# Designing a minibinder for MbeD

A tryptophan sits among leucines, phenylalanines and scattered glutamates on the helical surface targeted here, part of mobilization protein MbeD from Escherichia coli. The binder has 82 residues and meets this surface with two helices.

Target sequence: MTELETHLLNALEQLQQDYMQRLSEWESAFVELQKMFSLTQRDNAMLNERVMQLSQQVQHLSEQTERLSQLYSENWR

Starting binder: LEEAMRRFIRAKADLNEAFEENKRRLREANRVREDGRSTKEDKRRALRRFIESLVELLIAMIRMEMAKAGSISEFEKEYVGL

The two are predicted to dock like this:
């Protein structure tokens, strides 16, 4: 066994370990990104539900305001 | 996006196997070179097989990077949501 052959095998092993380690780090970062996206989508769905509930409340208030306006018009006559 | 990540995991396994094959062929080329009974043609063939596996390793790396890009692409589609 020559010193050069040993160094080449060691270099290949180091390259493999480095590449696979960086790939695992990328995978972990990407999984965390996916998790953040899923939480954001859930939060968006909850906000949309609240907007719909508020829209219903606004519509109800608008109807009550219309009724008061009609009452004032009738009483003024 | 789940399917894209499955392709990523498969490409990662294929890349690791390509590294293992490349190392195996290097060890064989070294063994043949050290064997006093090996012909010049035996040594040339073993070296050629190692070079071929190095090309296959490069191809596996390219496929690995393509799988990374595919995972990003599917994530963007899911996130942009149109």
């Amino acid at each position: 066994m020559t010193e050069l052959e040993t160094h080449l095998l060691n270099a290949l092993e180091q390259l493999q370990q480095d590449y696979m380690q960086r790939l695992s780090e990328w995978e972990s970062a990407f999984v965390e990104l996916q998790k953040m996206f899923s939480l954001t989508q859930r939060d968006n769905a909850m906000l949309n539900e609240r907007v719909m509930q508020l829209s219903q409340q606004v519509q109800h208030l608008s109807e009550q305001t219309e009724r008061l306006s009609q009452l004032y018009s009738e009483n003024w006559r | 996006l789940e399917e894209a990540m499955r392709r990523f995991i498969r490409a990662k396994a294929d890349l690791n196997e390509a590294f293992e094959e490349n190392k195996r062929r290097l060890r064989e080329a070294n063994r043949v070179r050290e064997d006093g009974r090996s012909t010049k043609e035996d040594k040339r063939r073993a070296l050629r097989r190692f070079i071929e596996s190095l090309v296959e390793l490069l191809i596996a790396m390219i496929r690995m990077e393509m799988a990374k890009a595919g995972s990003i692409s599917e994530f963007e589609k899911e996130y942009v949501g149109l």

All structures and binding effects below are predicted by computation, not measured in a laboratory. Each design is made from the running best, initially the starting binder, and every substitution is in the binder.

## 1. Positions 68 and 75

This design combines K to I at position 68 with F to S at position 75, both in the second helix. K68 rests on the target's W26, and F75 on its F30, L33, Q34 and F37. How does the design fare against the running best?

It is predicted to fare worse and is set aside. I68 still meets W26, but S75 only grazes F30, L33 and F37. Losing a large ring from a hydrophobic patch is the likely cost, although the substitutions are not tested separately.

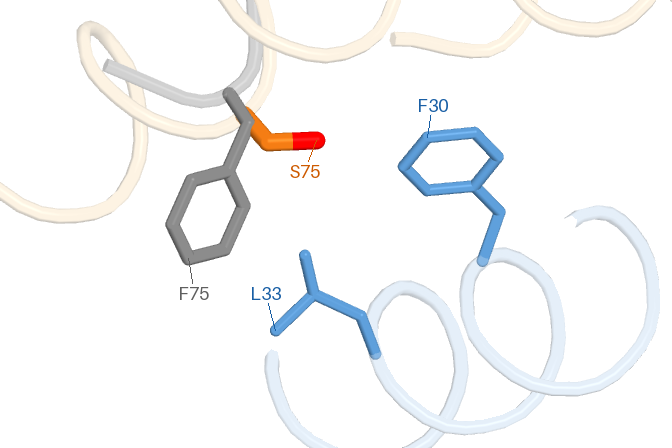
F to S at position 75, with the old binder overlaid on the new pose, the old side chain gray, the new one orange, and target F30 and L33 blue. Dashes in these pictures mark polar contacts in a single prediction; a bond that most other predictions lack is treated as absent in the text.

## 2. Position 34

E to L at position 34 removes a first-helix negative charge lying close to the target's E5. Is this design going to bind worse?

No, predicted binding is about equal, and the running best stands. L34 only brushes target M1, T2 and E5, while binder R33 trades its salt bridge with E5 for a hydrogen bond to T2. Any relief from repulsion may be offset by that trade.

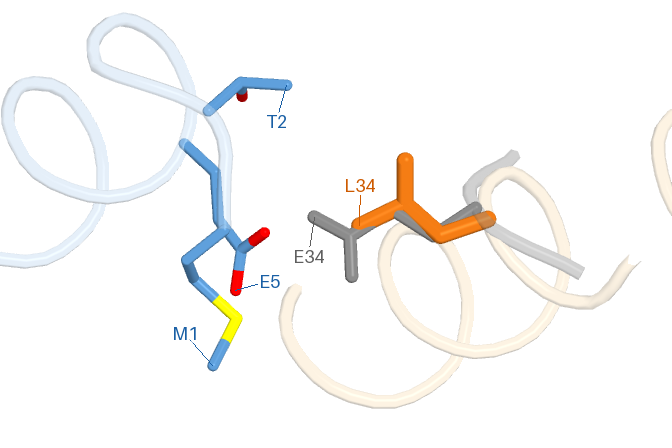
E to L at position 34, beside target M1, T2 and E5.

## 3. Positions 5 and 68

M to S at position 5 accompanies K to V at position 68. M5, in the first helix, lies against target F30, and K68 against target W26. True or false: this design and the running best bind about equally?

True, as modelled, and neither substitution is kept. S5 has no lasting target contact, V68 still touches W26, and binder E65 gains a salt bridge with target R22. Valine can plausibly stand in for lysine's hydrocarbon stem against the tryptophan, which adds to the suspicion that S75 hurts design 1.

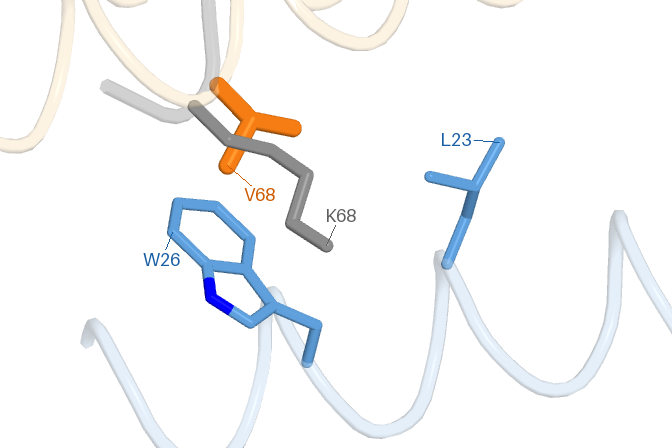
K to V at position 68, with target L23 and W26.

## 4. Position 23

K to H at position 23 replaces a first-helix lysine that forms a salt bridge with target E13 and a hydrogen bond to target Q16. Can you predict the shift in affinity?

Predicted affinity is essentially unchanged, so lysine stays. H23 fits against target L9, L12, E13 and Q16, with hydrogen bonds to Q16 and the L12 backbone. These contacts may compensate for the missing charge pair.

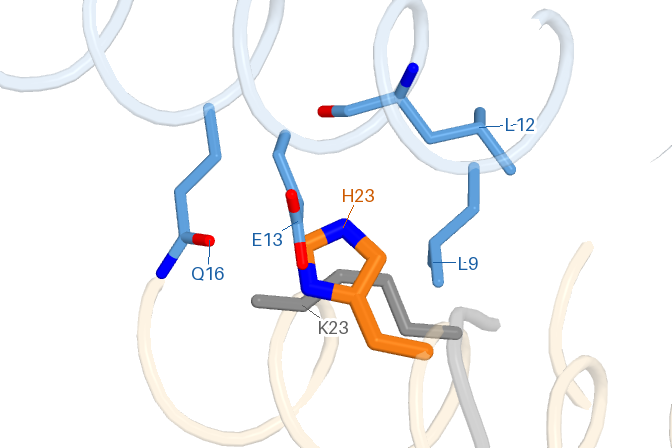
K to H at position 23, among target L9, L12, E13 and Q16.

## 5. Position 9

I to R at position 9 changes a first-helix residue that scarcely reaches target E27. Which direction does affinity move?

Upward, in the prediction, and this design becomes the running best. R9 lies along E27 and forms a salt bridge with it. A long, positive side chain probably suits this acidic spot better than a short hydrocarbon. Farther away, binder Y79 gains contact with target Q34, S38 and Q41.

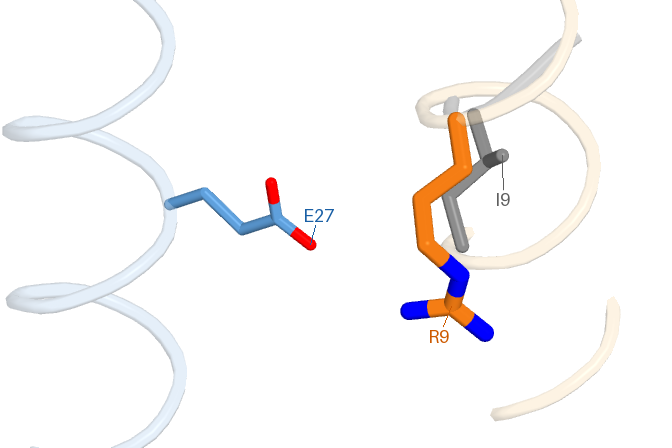
I to R at position 9, next to target E27.

## 6. Position 20

E to L at position 20 replaces a first-helix glutamate that hydrogen-bonds to target Q16. How does this design compare with the running best?

It fares worse in the computation, so glutamate stays. L20 hardly meets Q16 and cannot hydrogen-bond through its side chain, which probably leaves that amide less well satisfied. The salt bridge from binder R9 to target E27 also disappears, and that loss may contribute.

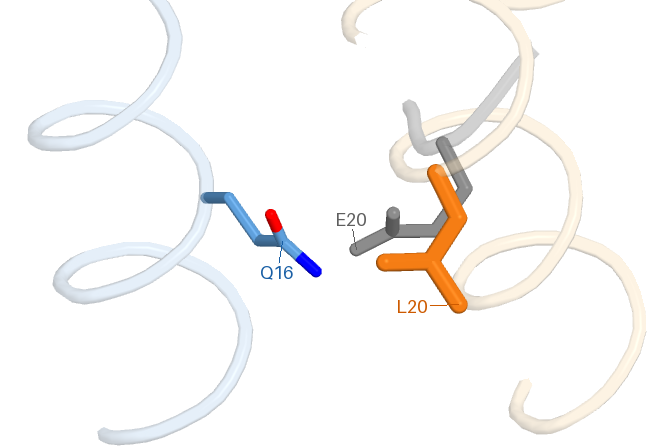
E to L at position 20, near target Q16.

## 7. Positions 64 and 80

M to A at position 64 comes with V to L at position 80, both in the second helix. M64 leans on target L23, while V80 has no consistent partner. Will the design bind worse?

No, it is predicted to bind slightly better, and both substitutions join R9 in the running best. A64 largely lets go of L23, whereas L80 reaches target F37. Binder F19 also gains target M20, and binder I72 gains target F30. Leucine's reach may help, or alanine may let the helices settle closer, but neither can be credited alone.

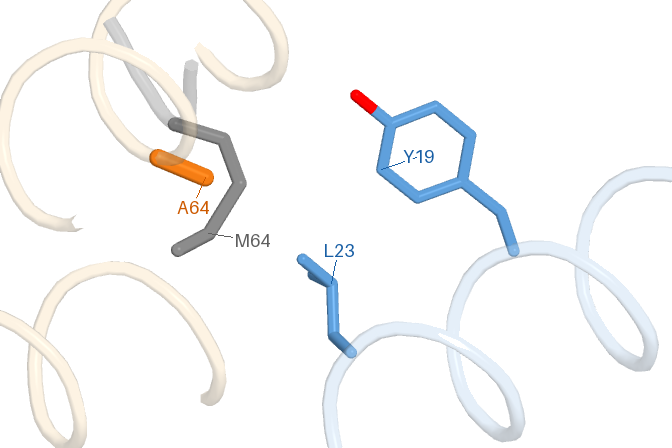
M to A at position 64, with target Y19 and L23.

## 8. Position 30

N to A at position 30 shortens a first-helix residue that sits against target E5. Is it true that this design and the running best bind about equally?

False, narrowly: predicted binding is slightly better, and A30 is carried forward. It touches target M1, whose backbone now hydrogen-bonds to binder E34, while binder F50 meets target L8. A small, helix-favoring residue may give the beginning of the target chain room to nestle in.

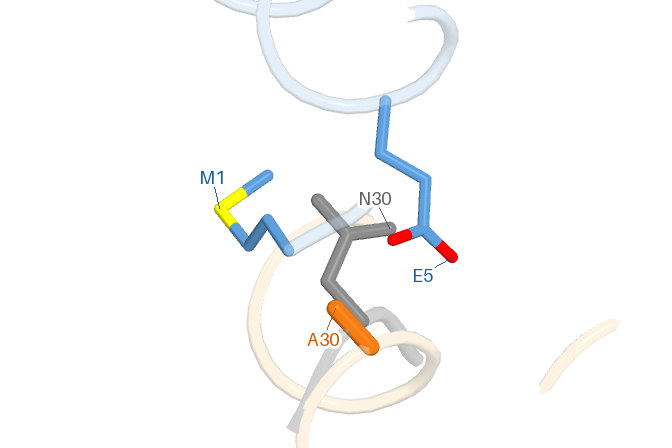
N to A at position 30, beside target M1 and E5.

## 9. Position 72

I to F at position 72 enlarges a second-helix residue touching target W26 and F30. Which way would you expect affinity to shift?

Neither way: computed affinity is about the same, and isoleucine stays. F72 meets the same aromatic partners, while binder F75 loses its contact with target Q34 and binder Y79 its hydrogen bond there. The ring seems to add little to what isoleucine supplies.

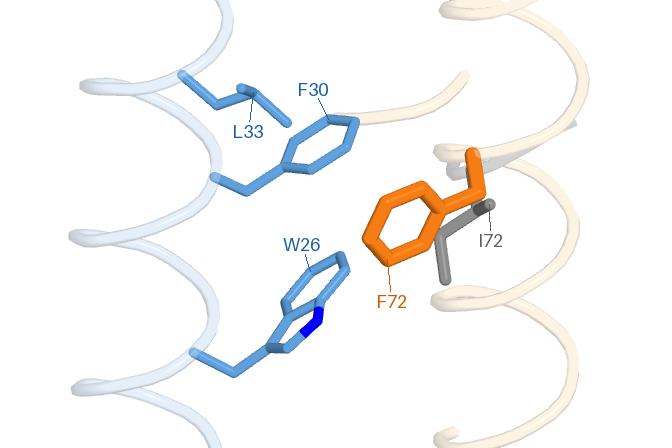
I to F at position 72, with target W26, F30 and L33.

## 10. Positions 23 and 65

K to L at position 23 is paired with E to V at position 65. K23 currently touches target L9 and E13 and hydrogen-bonds to Q16, while E65, in the second helix, hydrogen-bonds to target Y19. Where does affinity go?

It is predicted to stay put, and the running best stands. L23 on the binder contacts target L12 and E13, V65 only skims Y19, and binder F50 gains L12. Added hydrophobic contact may balance the lost hydrogen bonds, though the individual effects are unknown.

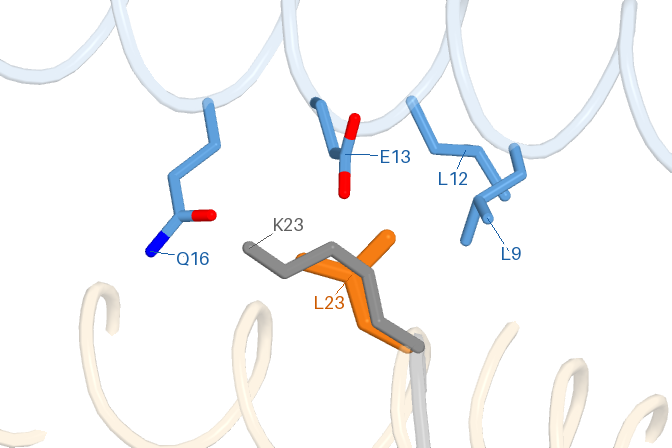
K to L at position 23, among target L9, L12, E13 and Q16.

## 11. Position 79

Y to T at position 79 shrinks a residue near the end of the second helix. Y79 spans target Q34, F37, S38 and Q41, hydrogen-bonding to Q34. How does this design fare?

About equally, by prediction, and tyrosine stays. T79 retains only the contact with F37. The tyrosine's polar contacts may be worth little because water can satisfy the same groups.

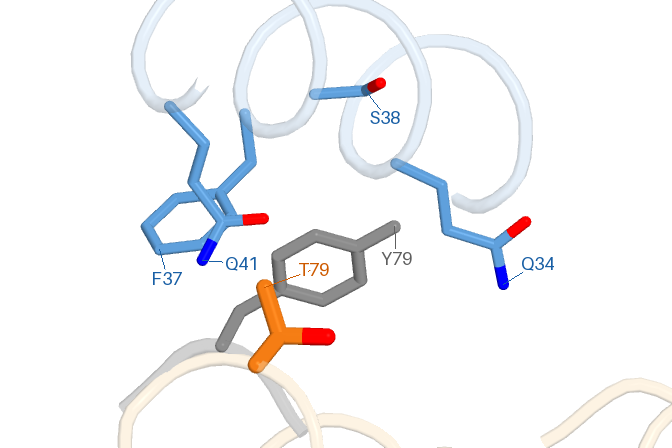
Y to T at position 79, with target Q34, F37, S38 and Q41.

## 12. Positions 12 and 79

K to R at position 12 joins Y to M at position 79. K12, in the first helix, touches target M20 and L23, hydrogen-bonds to S24 and forms a salt bridge with E27. Y79 has the partners just described. Is binding going to be worse?

No, it is modelled as about equal, and neither substitution is kept. R12 loses the S24 bond but preserves the other contacts, and M79 touches only target F37. Keeping the charge pair and some cover on F37 may be enough.

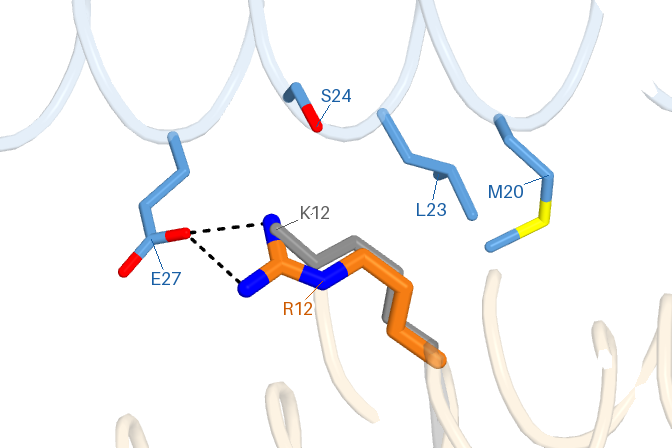
K to R at position 12, with target M20, L23, S24 and E27.

## 13. Position 1

L to F at position 1 alters the binder's opening loop, where leucine touches target F30 and Q34. True or false: binding matches that of the running best?

True, the predictions are about equal, so leucine stays. F1 has the same partners, and extra bulk at a probably mobile chain end seems to bring no advantage.

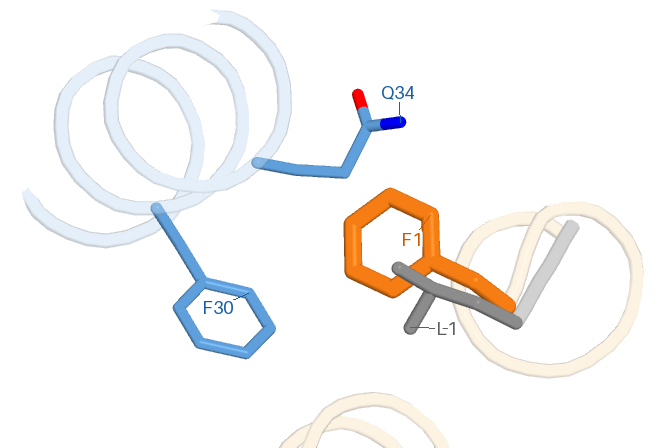
L to F at position 1, beside target F30 and Q34.

## 14. Position 79

Y to R at position 79 puts a charge where tyrosine meets target Q34, F37, S38 and Q41. In which direction should affinity shift?

In neither: predicted affinity is about unchanged, and the running best stands. R79 touches only F37, which binder L80 no longer reaches. Like threonine and methionine, arginine keeps that contact, suggesting that this position needs no particular chemistry.

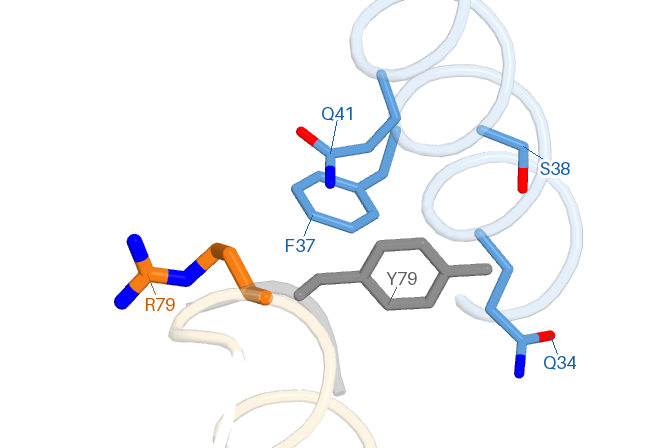
Y to R at position 79, with target Q34, F37, S38 and Q41.

## What MbeD wants from a binder

The overall best is design 8, carrying R9, A30, A64 and L80. It is predicted to bind far better than the start, with moderate confidence in the modelled interface.

Final binder: LEEAMRRFRRAKADLNEAFEENKRRLREAARVREDGRSTKEDKRRALRRFIESLVELLIAMIRAEMAKAGSISEFEKEYLGL

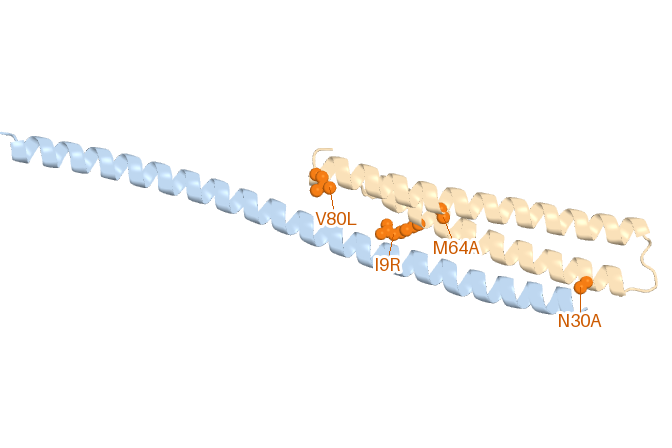
The whole final complex, with the target pale blue, the binder pale orange and side chains that differ from the start as orange spheres.

The predictions favor hydrophobic cover along the target helix. Binder F8, L15, F19 and L26 provide much of it, though none is varied here. A large nonpolar residue at binder position 75 appears important for the target patch from F30 to F37. Small residues at binder positions 30 and 64 fit well, the latter tested only alongside leucine at 80.

They also favor matched polar partners: positive side chains at binder positions 9 and 12 for target E27, and a hydrogen-bonding residue at 20 for target Q16. Binder positions 1, 23, 34, 72 and 79 accept the alternatives tried without gain. The changes to avoid, on these predictions, are leucine at position 20 and probably a small polar residue at 75.